# Mutating a nanobody against a phage ABA sandwich domain-containing protein

The target, a phage ABA sandwich domain-containing protein from bacteria (possibly one domain of it): MTNTPYSVWIEAEQWEQLWNEDDDNTGVVVRFEGGSEWMATFFTYQNIFSMAKKNEETGECLRGSYFWASEMILVRKVTRIDIEVVIKNLLADGTFESVFKLCED

The starting nanobody: EVQLVESGGGLVKPGGSLRLSCAASGFTRFVFAEAWFRQAPGKEREFVSKINWNGIKSYADSVKGRFTISRDNAKNSLYLQMNSLRAEDTAVYYCARTDLTDREIFSIWGQGTLVTVSS

Predicted complex (target, then binder):
């Protein structure tokens, strides 16, 4: 929908360690030229299973019996290109604001 | 300015427990993530645990199952419960925050609290 210019900040790109494009998650912030910032967490489908396995060890989510987070987006791969294509599609189909959370001061 | 102050460090025997606290004061922008890092003498600082704005928790493999991160938003405080402590957990522990001001992950740091695990 919006034609406002924006930039994409990807948490995973800020770490010195390589992330696994096939099995990882990352926070993503979309910043619009008007100053608003919106965020979501992108997960690979595989990473949902990896998170459940981790939760078995930590006890979270009934030891991995379920997984839930707000502002989740599931992707096949979690690369900058894959993330940017999803953002463009969500903006074009008008669902961006129902998926991303506005960062309020 | 936001200031982070750690507490709860000390000397403990192997197998023991400690709970670290990190109190934040001052006005802050939206907090993207909060984390614990540690640095043992002569070693690089290493990631311990993180909790994101939406509650997603992550742990280093070396502490998974033994350490638990938690947050109390009402007290503006971050915690690390450390159980089954081992000698290799000896380090200065730091809390850190990402608030996206400078587009740097973990741009805000506390001064650290020392944890010594020794017989």
């Amino acid at each position: 929908m919006t034609n406002t210019p924006y930039s994409v900040w990807i948490e995973a790109e800020q770490w010195e360690q390589l992330w696994n494009e096939d099995d990882d998650n990352t926070g993503v912030v979309v910043r619009f030229e008007g100053g608003s910032e919106w965020m979501a967490t992108f997960f690979t489908y595989q990473n949902i299973f990896s998170m459940a396995k981790k939760n078995e060890e930590t006890g979270e989510c009934l030891r991995g019996s379920y997984f839930w987070a707000s502002e989740m987006i599931l992707v096949r791969k979690v690369t900058r290109i894959d993330i940017e294509v999803v953002i463009k599609n969500l903006l074009a189909d008008g669902t961006f604001e129902s998926v991303f959370k506005l960062c309020e001061d | 300015e936001v200031q982070l102050v750690e507490s709860g460090g000390g000397l403990v025997k192997p197998g023991g427990s400690l709970r670290l606290s990190c109190a934040a004061s001052g006005f802050t922008r939206f907090v993207f993530a909060e984390a614990w890092f540690r640095q043992a003498p002569g070693k690089e600082r290493e990631f311990v645990s993180k909790i994101n704005w939406n509650g997603i928790k992550s742990y280093a493999d070396s502490v998974k199952g033994r350490f638990t991160i938690s947050r109390d938003n009402a007290k503006n405080s971050l915690y690390l419960q450390m159980n089954s402590l081992r000698a290799e957990d000896t380090a200065v522990y730091y809390c850190a925050r990402t608030d996206l001001t400078d587009r740097e992950i973990f741009s805000i740091w506390g001064q650290g609290t020392l944890v010594t695990v020794s017989s």

The target site combines hydrophobic side chains (W9, W15, V29, M39, F43) with acidic ones (E11, E37, D105) and polar T41. All three nanobody CDR loops reach it, as does the framework. Numbering is sequential along each chain, not by antibody convention.

Every structure and outcome here is computed, and none has been checked by experiment. Each round mutates the parent, the best design so far. Mutations are always in the nanobody, and target residues are labelled as such.

## Round 1: Y59→K/F106→W

Y59 in CDR2 lies against target K54 and T58, and F106 in CDR3 against target W15. The modelled interface deteriorates sharply, so the parent stays. No reliable binding arrangement emerges, leaving neither mutation individually to blame.

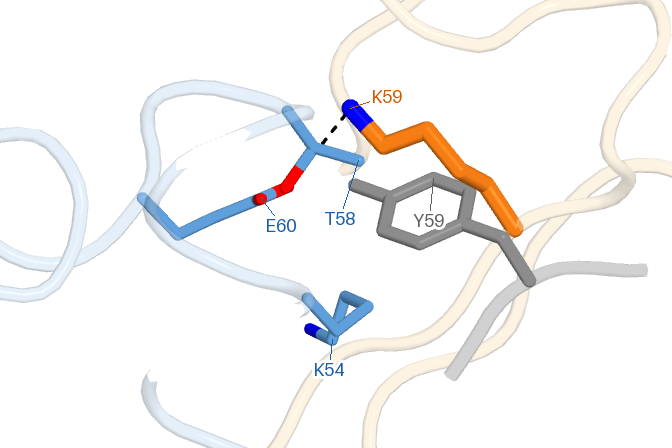
Y59→K near target K54, T58 and E60, with the old side chain gray, the new orange and target residues blue. Only one of the repeated predictions is pictured each time, with dashes for its possible hydrogen bonds; the discussion ignores those that don't recur across predictions.

## Round 2: R103→Q/I105→V

In CDR3, R103 hydrogen-bonds to target S7 and W9, while I105 touches target Q14 and W15. The pair is dropped after a large deterioration. Neither replacement holds a contact and the nanobody shifts, suggesting that the old side chains help position it.

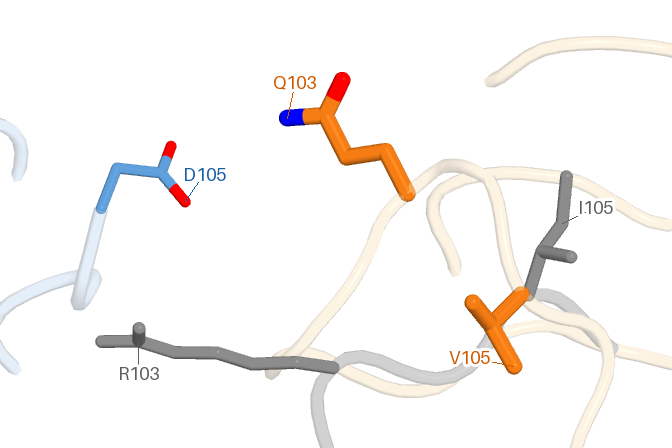
R103→Q/I105→V near target D105, with the parent overlaid on the new pose.

## Round 3: W53→L/I105→V

W53 in CDR2 spans target M39, A40, E71 and K101; I105 meets target Q14 and W15. The modelled interface deteriorates, and the parent stands. Valine moves to target W9, and leucine retains only target M39, probably being too small to replace tryptophan's broad ring.

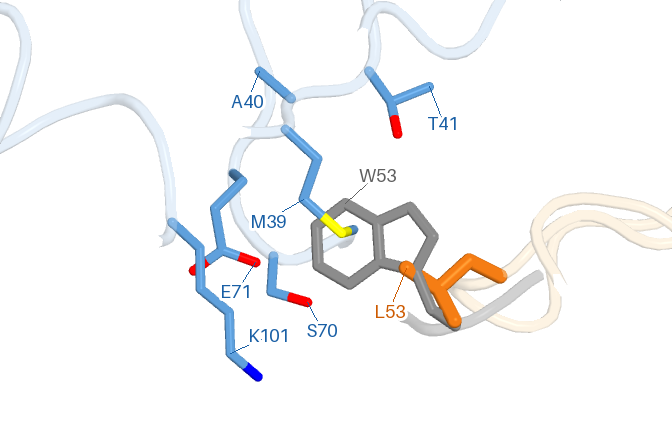
W53→L near target M39, A40, E71 and K101.

## Round 4: F32→R/N54→Y

F32 in CDR1 covers a patch including target W9, V29 and M39. N54 in CDR2 hydrogen-bonds to target T41 and S70. The modelled interface deteriorates greatly, and both are discarded. The nanobody cannot be placed reliably; a charge on that hydrophobic patch is one possible cause.

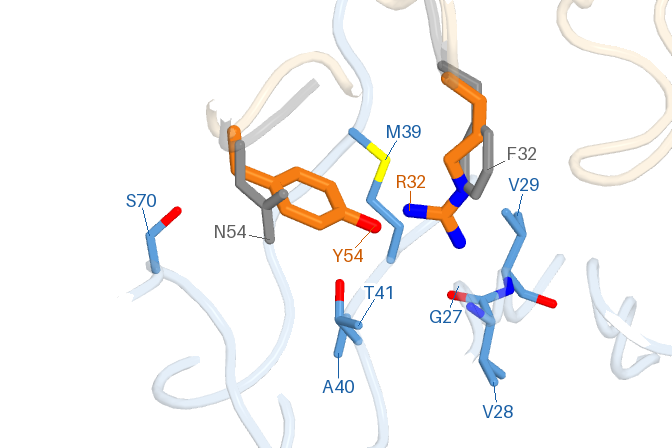
F32→R/N54→Y overlaid on the parent's pose, near target V29, M39, T41 and S70.

## Round 5: F30→L/K50→N

F30 in CDR1 rests on target M39 and C103. K50 in CDR2 forms a salt bridge with target E11 and touches target W15. A steep deterioration leaves the parent in place. Leucine keeps only target M39, and neutral asparagine merely grazes target E11, so lost packing and lost charge pairing may both matter.

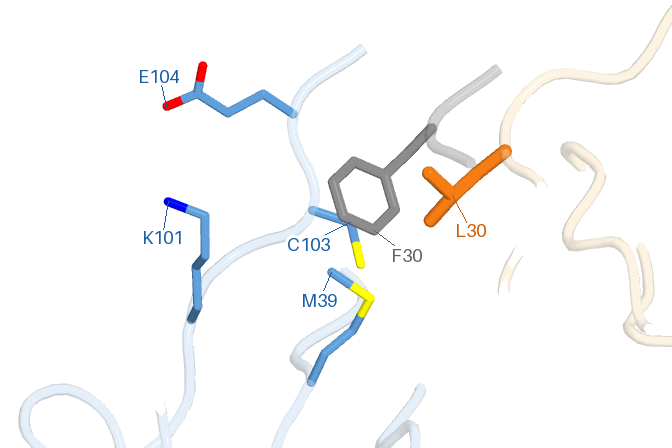
F30→L near target M39 and C103.

## Round 6: K50→D/R103→K

K50 pairs with target E11, and R103 lies along target W9. The modelled interface deteriorates, so neither is kept. K103 preserves that contact and adds a salt bridge to target E37, but D50 disengages, plausibly repelled by target E11.

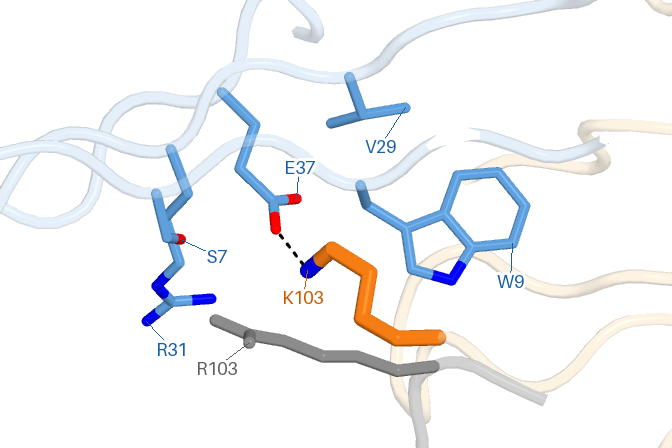
R103→K near target W9, R31 and E37.

## Round 7: F32→Y/L100→I

F32 and CDR3's L100 both touch target W9 and V29. Here the modelled interface deteriorates, and the parent remains. Tyrosine hydrogen-bonds to target E11 and G27 but leaves target V29, while isoleucine loses target W9. The new bonds apparently do not repay the lost packing.

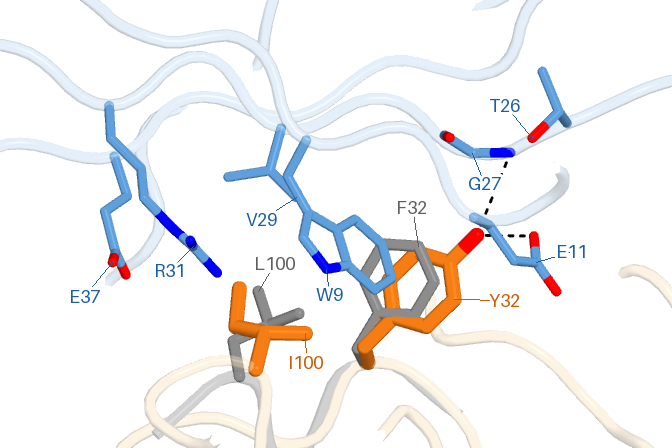
F32→Y/L100→I near target W9, E11, G27 and V29.

## Round 8: S58→N/S107→L

Neither S58 in CDR2 nor S107 in CDR3 consistently reaches the target. The modelled interface improves, and this variant becomes the parent. L107 settles against target W15, N58 brushes target N25 and M51, and framework R45 gains a salt bridge to target E16. Covering tryptophan with leucine probably helps, though its effect is not isolated.

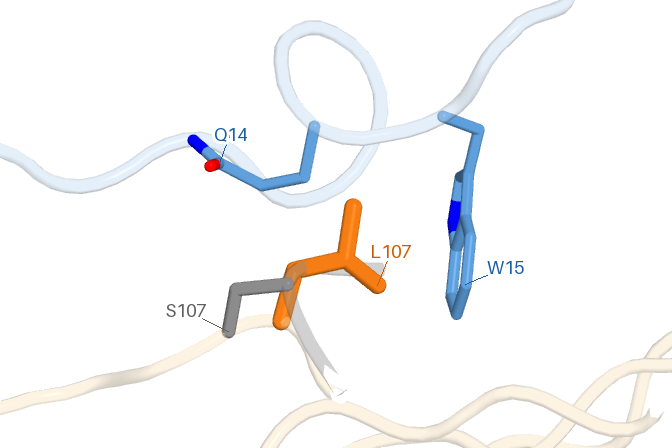
S107→L near target Q14 and W15, with the previous parent overlaid on the new pose.

## Round 9: F32→I/N54→Q

F32 now touches target W9, V29 and M39, and N54 hydrogen-bonds to target T41. Both mutations carry forward, as the modelled interface improves. Isoleucine keeps target W9 and M39, while glutamine bonds to target T41 and the target S70 backbone. Longer polar reach with hydrophobic packing largely preserved may explain the gain.

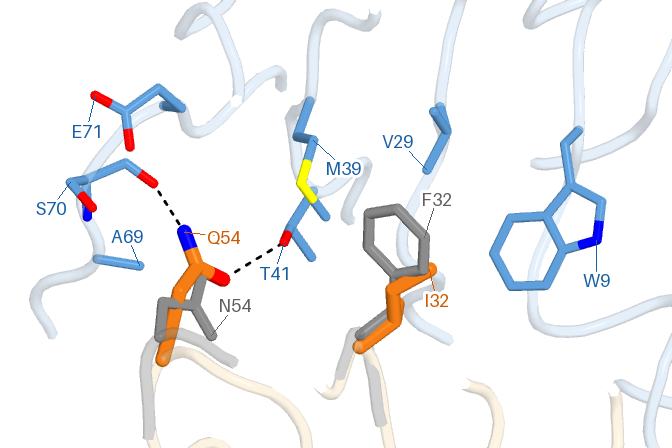
F32→I/N54→Q near target W9, M39, T41 and S70.

## Round 10: K57→T/R103→E

K57 in CDR2 hydrogen-bonds through its backbone to target K54. R103 now bonds to target G35 and pairs with target E37. The modelled interface deteriorates severely, and the parent is retained. No dependable pose results, perhaps because glutamate faces an acidic partner.

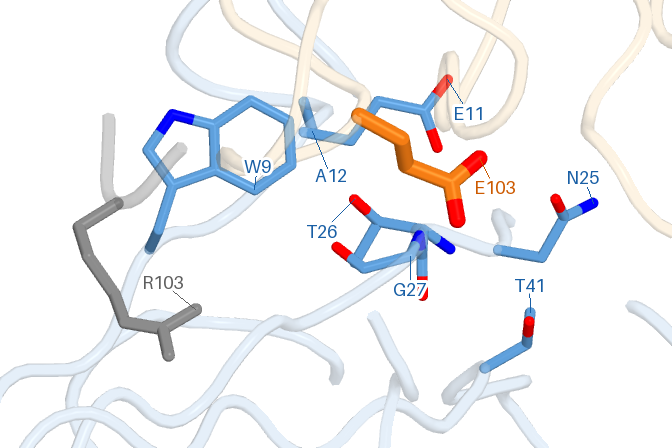
R103→E overlaid on the parent's pose, with target W9, E11, N25 and T41.

## Round 11: A33→V/D102→P

A33 in CDR1 contacts target E11, and D102 in CDR3 skims target E37. The deterioration is large, and neither survives. The nanobody docks differently, with valine on target W15 and proline on target G27 and M39. Added bulk or a stiffened loop could disfavor the parent's arrangement.

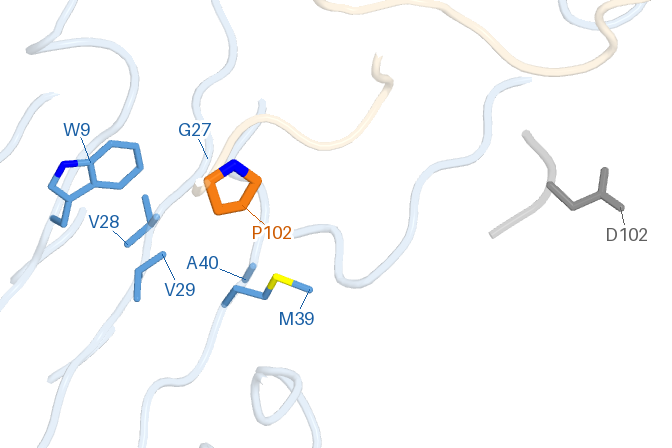
D102→P near target G27 and M39, with the parent overlaid on the new pose.

## Round 12: R29→N/W53→V

R29 in CDR1 forms salt bridges with target E37 and D105; W53 covers target G27, M39 and A40. The parent stays, since the modelled interface deteriorates sharply. Asparagine loses contact and valine reaches only target M39, likely weakening two anchors at once.

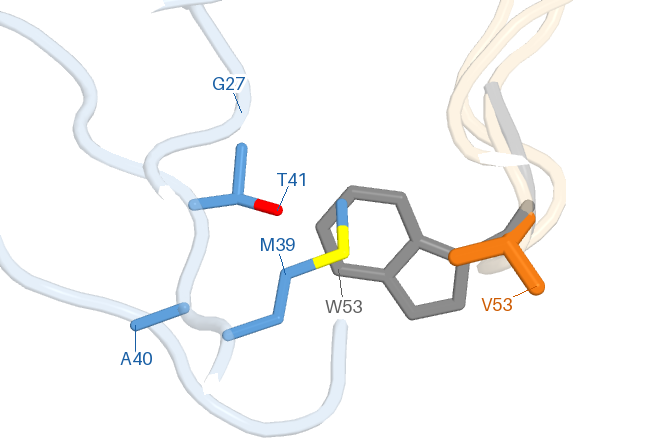
W53→V near target G27, M39 and A40.

## Round 13: A33→D/N52→G

A33 sits against target E11, while N52 in CDR2 grazes target T41. The modelled interface deteriorates greatly, and the pair is dropped. With no trustworthy pose the cause is uncertain, though aspartate could repel target E11.

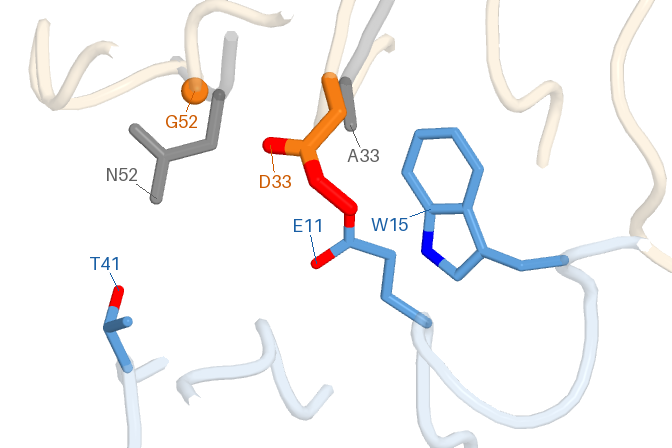
A33→D/N52→G near target E11, W15 and T41.

## Round 14: K57→T/T98→A

K57 makes its backbone bond to target K54, and T98 in CDR3 touches target W9, Q14 and W15. The modelled interface improves, giving a new parent. T57 keeps that bond and adds hydrogen bonds to target K54 and E60, which may drive the gain. A98 retains only target W9, while nanobody L107 gains target Q14. Threonine's acceptance here points to R103→E as the problem in round 10.

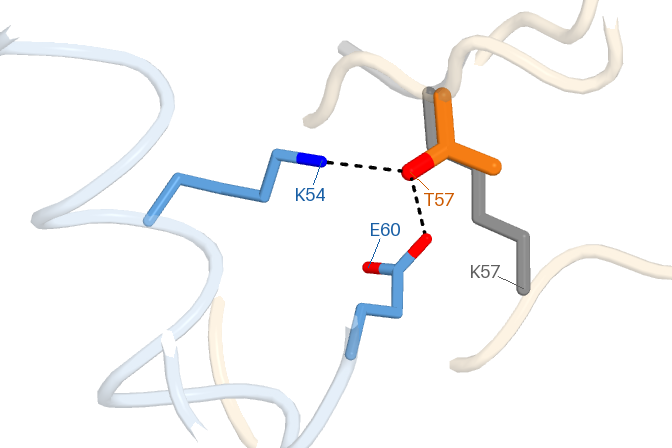
K57→T near target K54 and E60.

## Round 15: R29→N/F30→I

R29 pairs with target E37 and D105, and F30 lies on target M39 and C103. Neither is adopted, because the modelled interface deteriorates. R29's salt bridges vanish, and nanobody positions 30 and 32 both lose target M39, suggesting that CDR1 loosens.

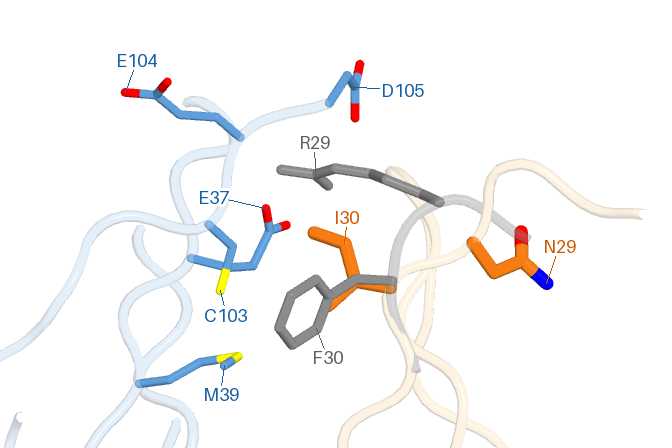
R29→N/F30→I near target E37, M39, C103 and D105.

## Round 16: A35→G/I56→L

A35 in CDR1 touches target W15; I56 in CDR2 touches target F43 and A69. The modelled interface is essentially unchanged, and the parent stays. Glycine loses its contact while leucine meets target F43, M51 and F67, so the effects may be small or may cancel.

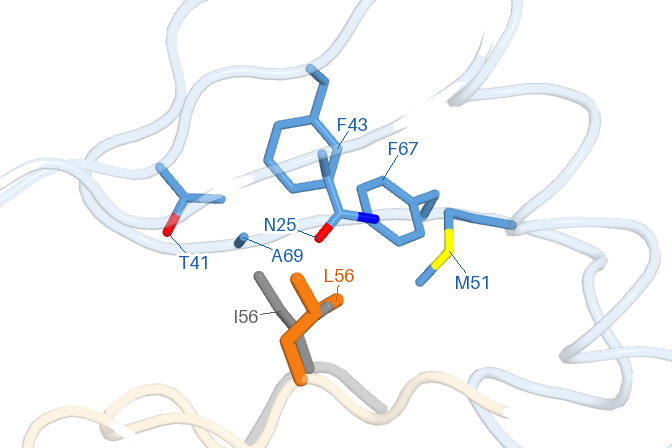
I56→L near target F43, M51, F67 and A69.

## Round 17: Q54→N/R103→E

Q54 bonds to target T41 and S70, and R103 pairs with target E37 and D105. The modelled interface deteriorates, leaving the parent in place. Asparagine keeps both hydrogen bonds whereas glutamate loses both salt bridges, making charge reversal the likelier cause.

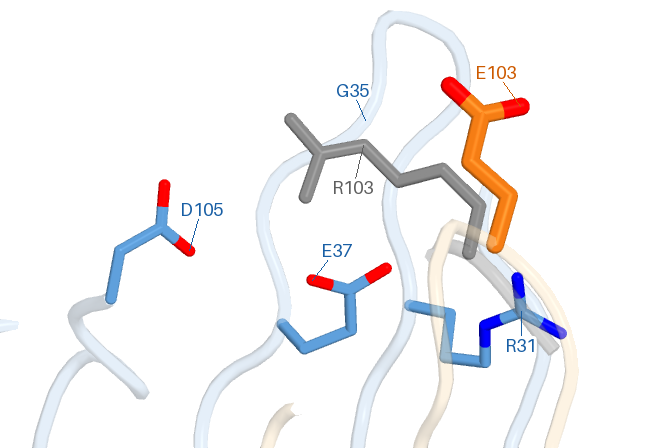
R103→E near target R31, G35, E37 and D105.

## Round 18: W53→M/Q54→L

W53 covers target G27, M39 and A40, beside Q54's bonds to target T41 and S70. The modelled interface deteriorates steeply, and both are discarded. Methionine holds only target M39, and leucine's side chain cannot hydrogen-bond, so both losses probably contribute.

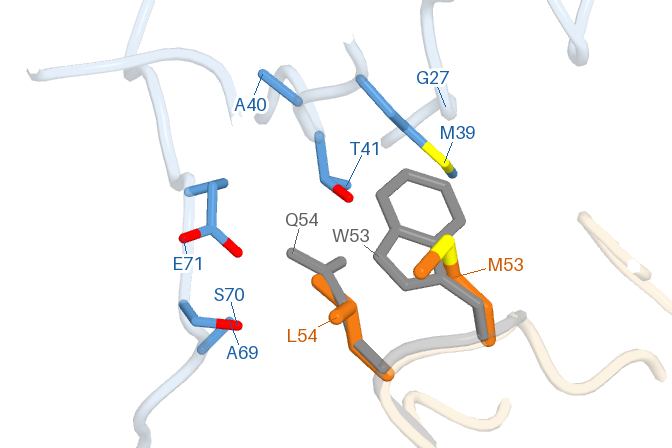
W53→M/Q54→L near target M39, A40, T41 and S70.

## The final design

The best design comes from round 14 and carries F32→I/N54→Q/K57→T/S58→N/T98→A/S107→L. Its modelled interface is greatly improved over the start and is predicted with confidence.

Its sequence: EVQLVESGGGLVKPGGSLRLSCAASGFTRFVIAEAWFRQAPGKEREFVSKINWQGITNYADSVKGRFTISRDNAKNSLYLQMNSLRAEDTAVYYCARADLTDREIFLIWGQGTLVTVSS

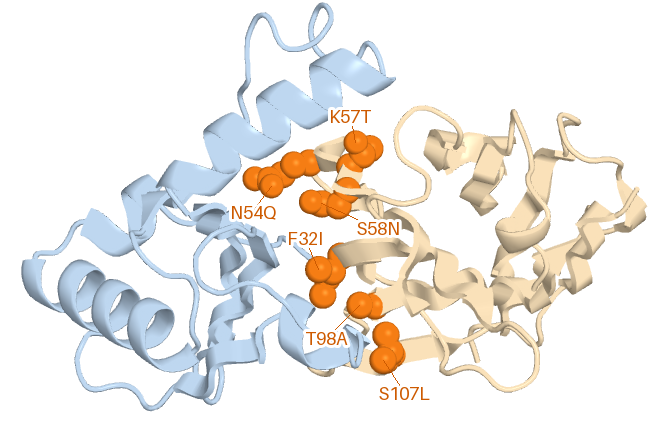
The final complex, with the target pale blue, the nanobody pale orange and mutated side chains as orange spheres.

## What this target wants from a binder

Because mutations come in pairs, preferences at single positions are inferences. The predictions favor positive side chains facing the target's acids: nanobody R29 and R103 at target E37 and D105, nanobody K50 at target E11, and nanobody R45 at target E16.

They also favor hydrophobic cover. Aromatic F30 and W53, joined by I32, surround target M39, and L107 covers target W15. Position 56 appears to accept isoleucine or leucine against target F43. Elsewhere CDR2 benefits from neutral hydrogen-bonding groups, with Q54 reaching target T41 and S70, and nanobody T57 reaching target K54 and E60.

The predictions disfavor variants that shrink nanobody W53 or F30, neutralize or reverse the charges at 29, 50 or 103, put arginine or tyrosine at 32, enlarge A33, or remove the amide at 54.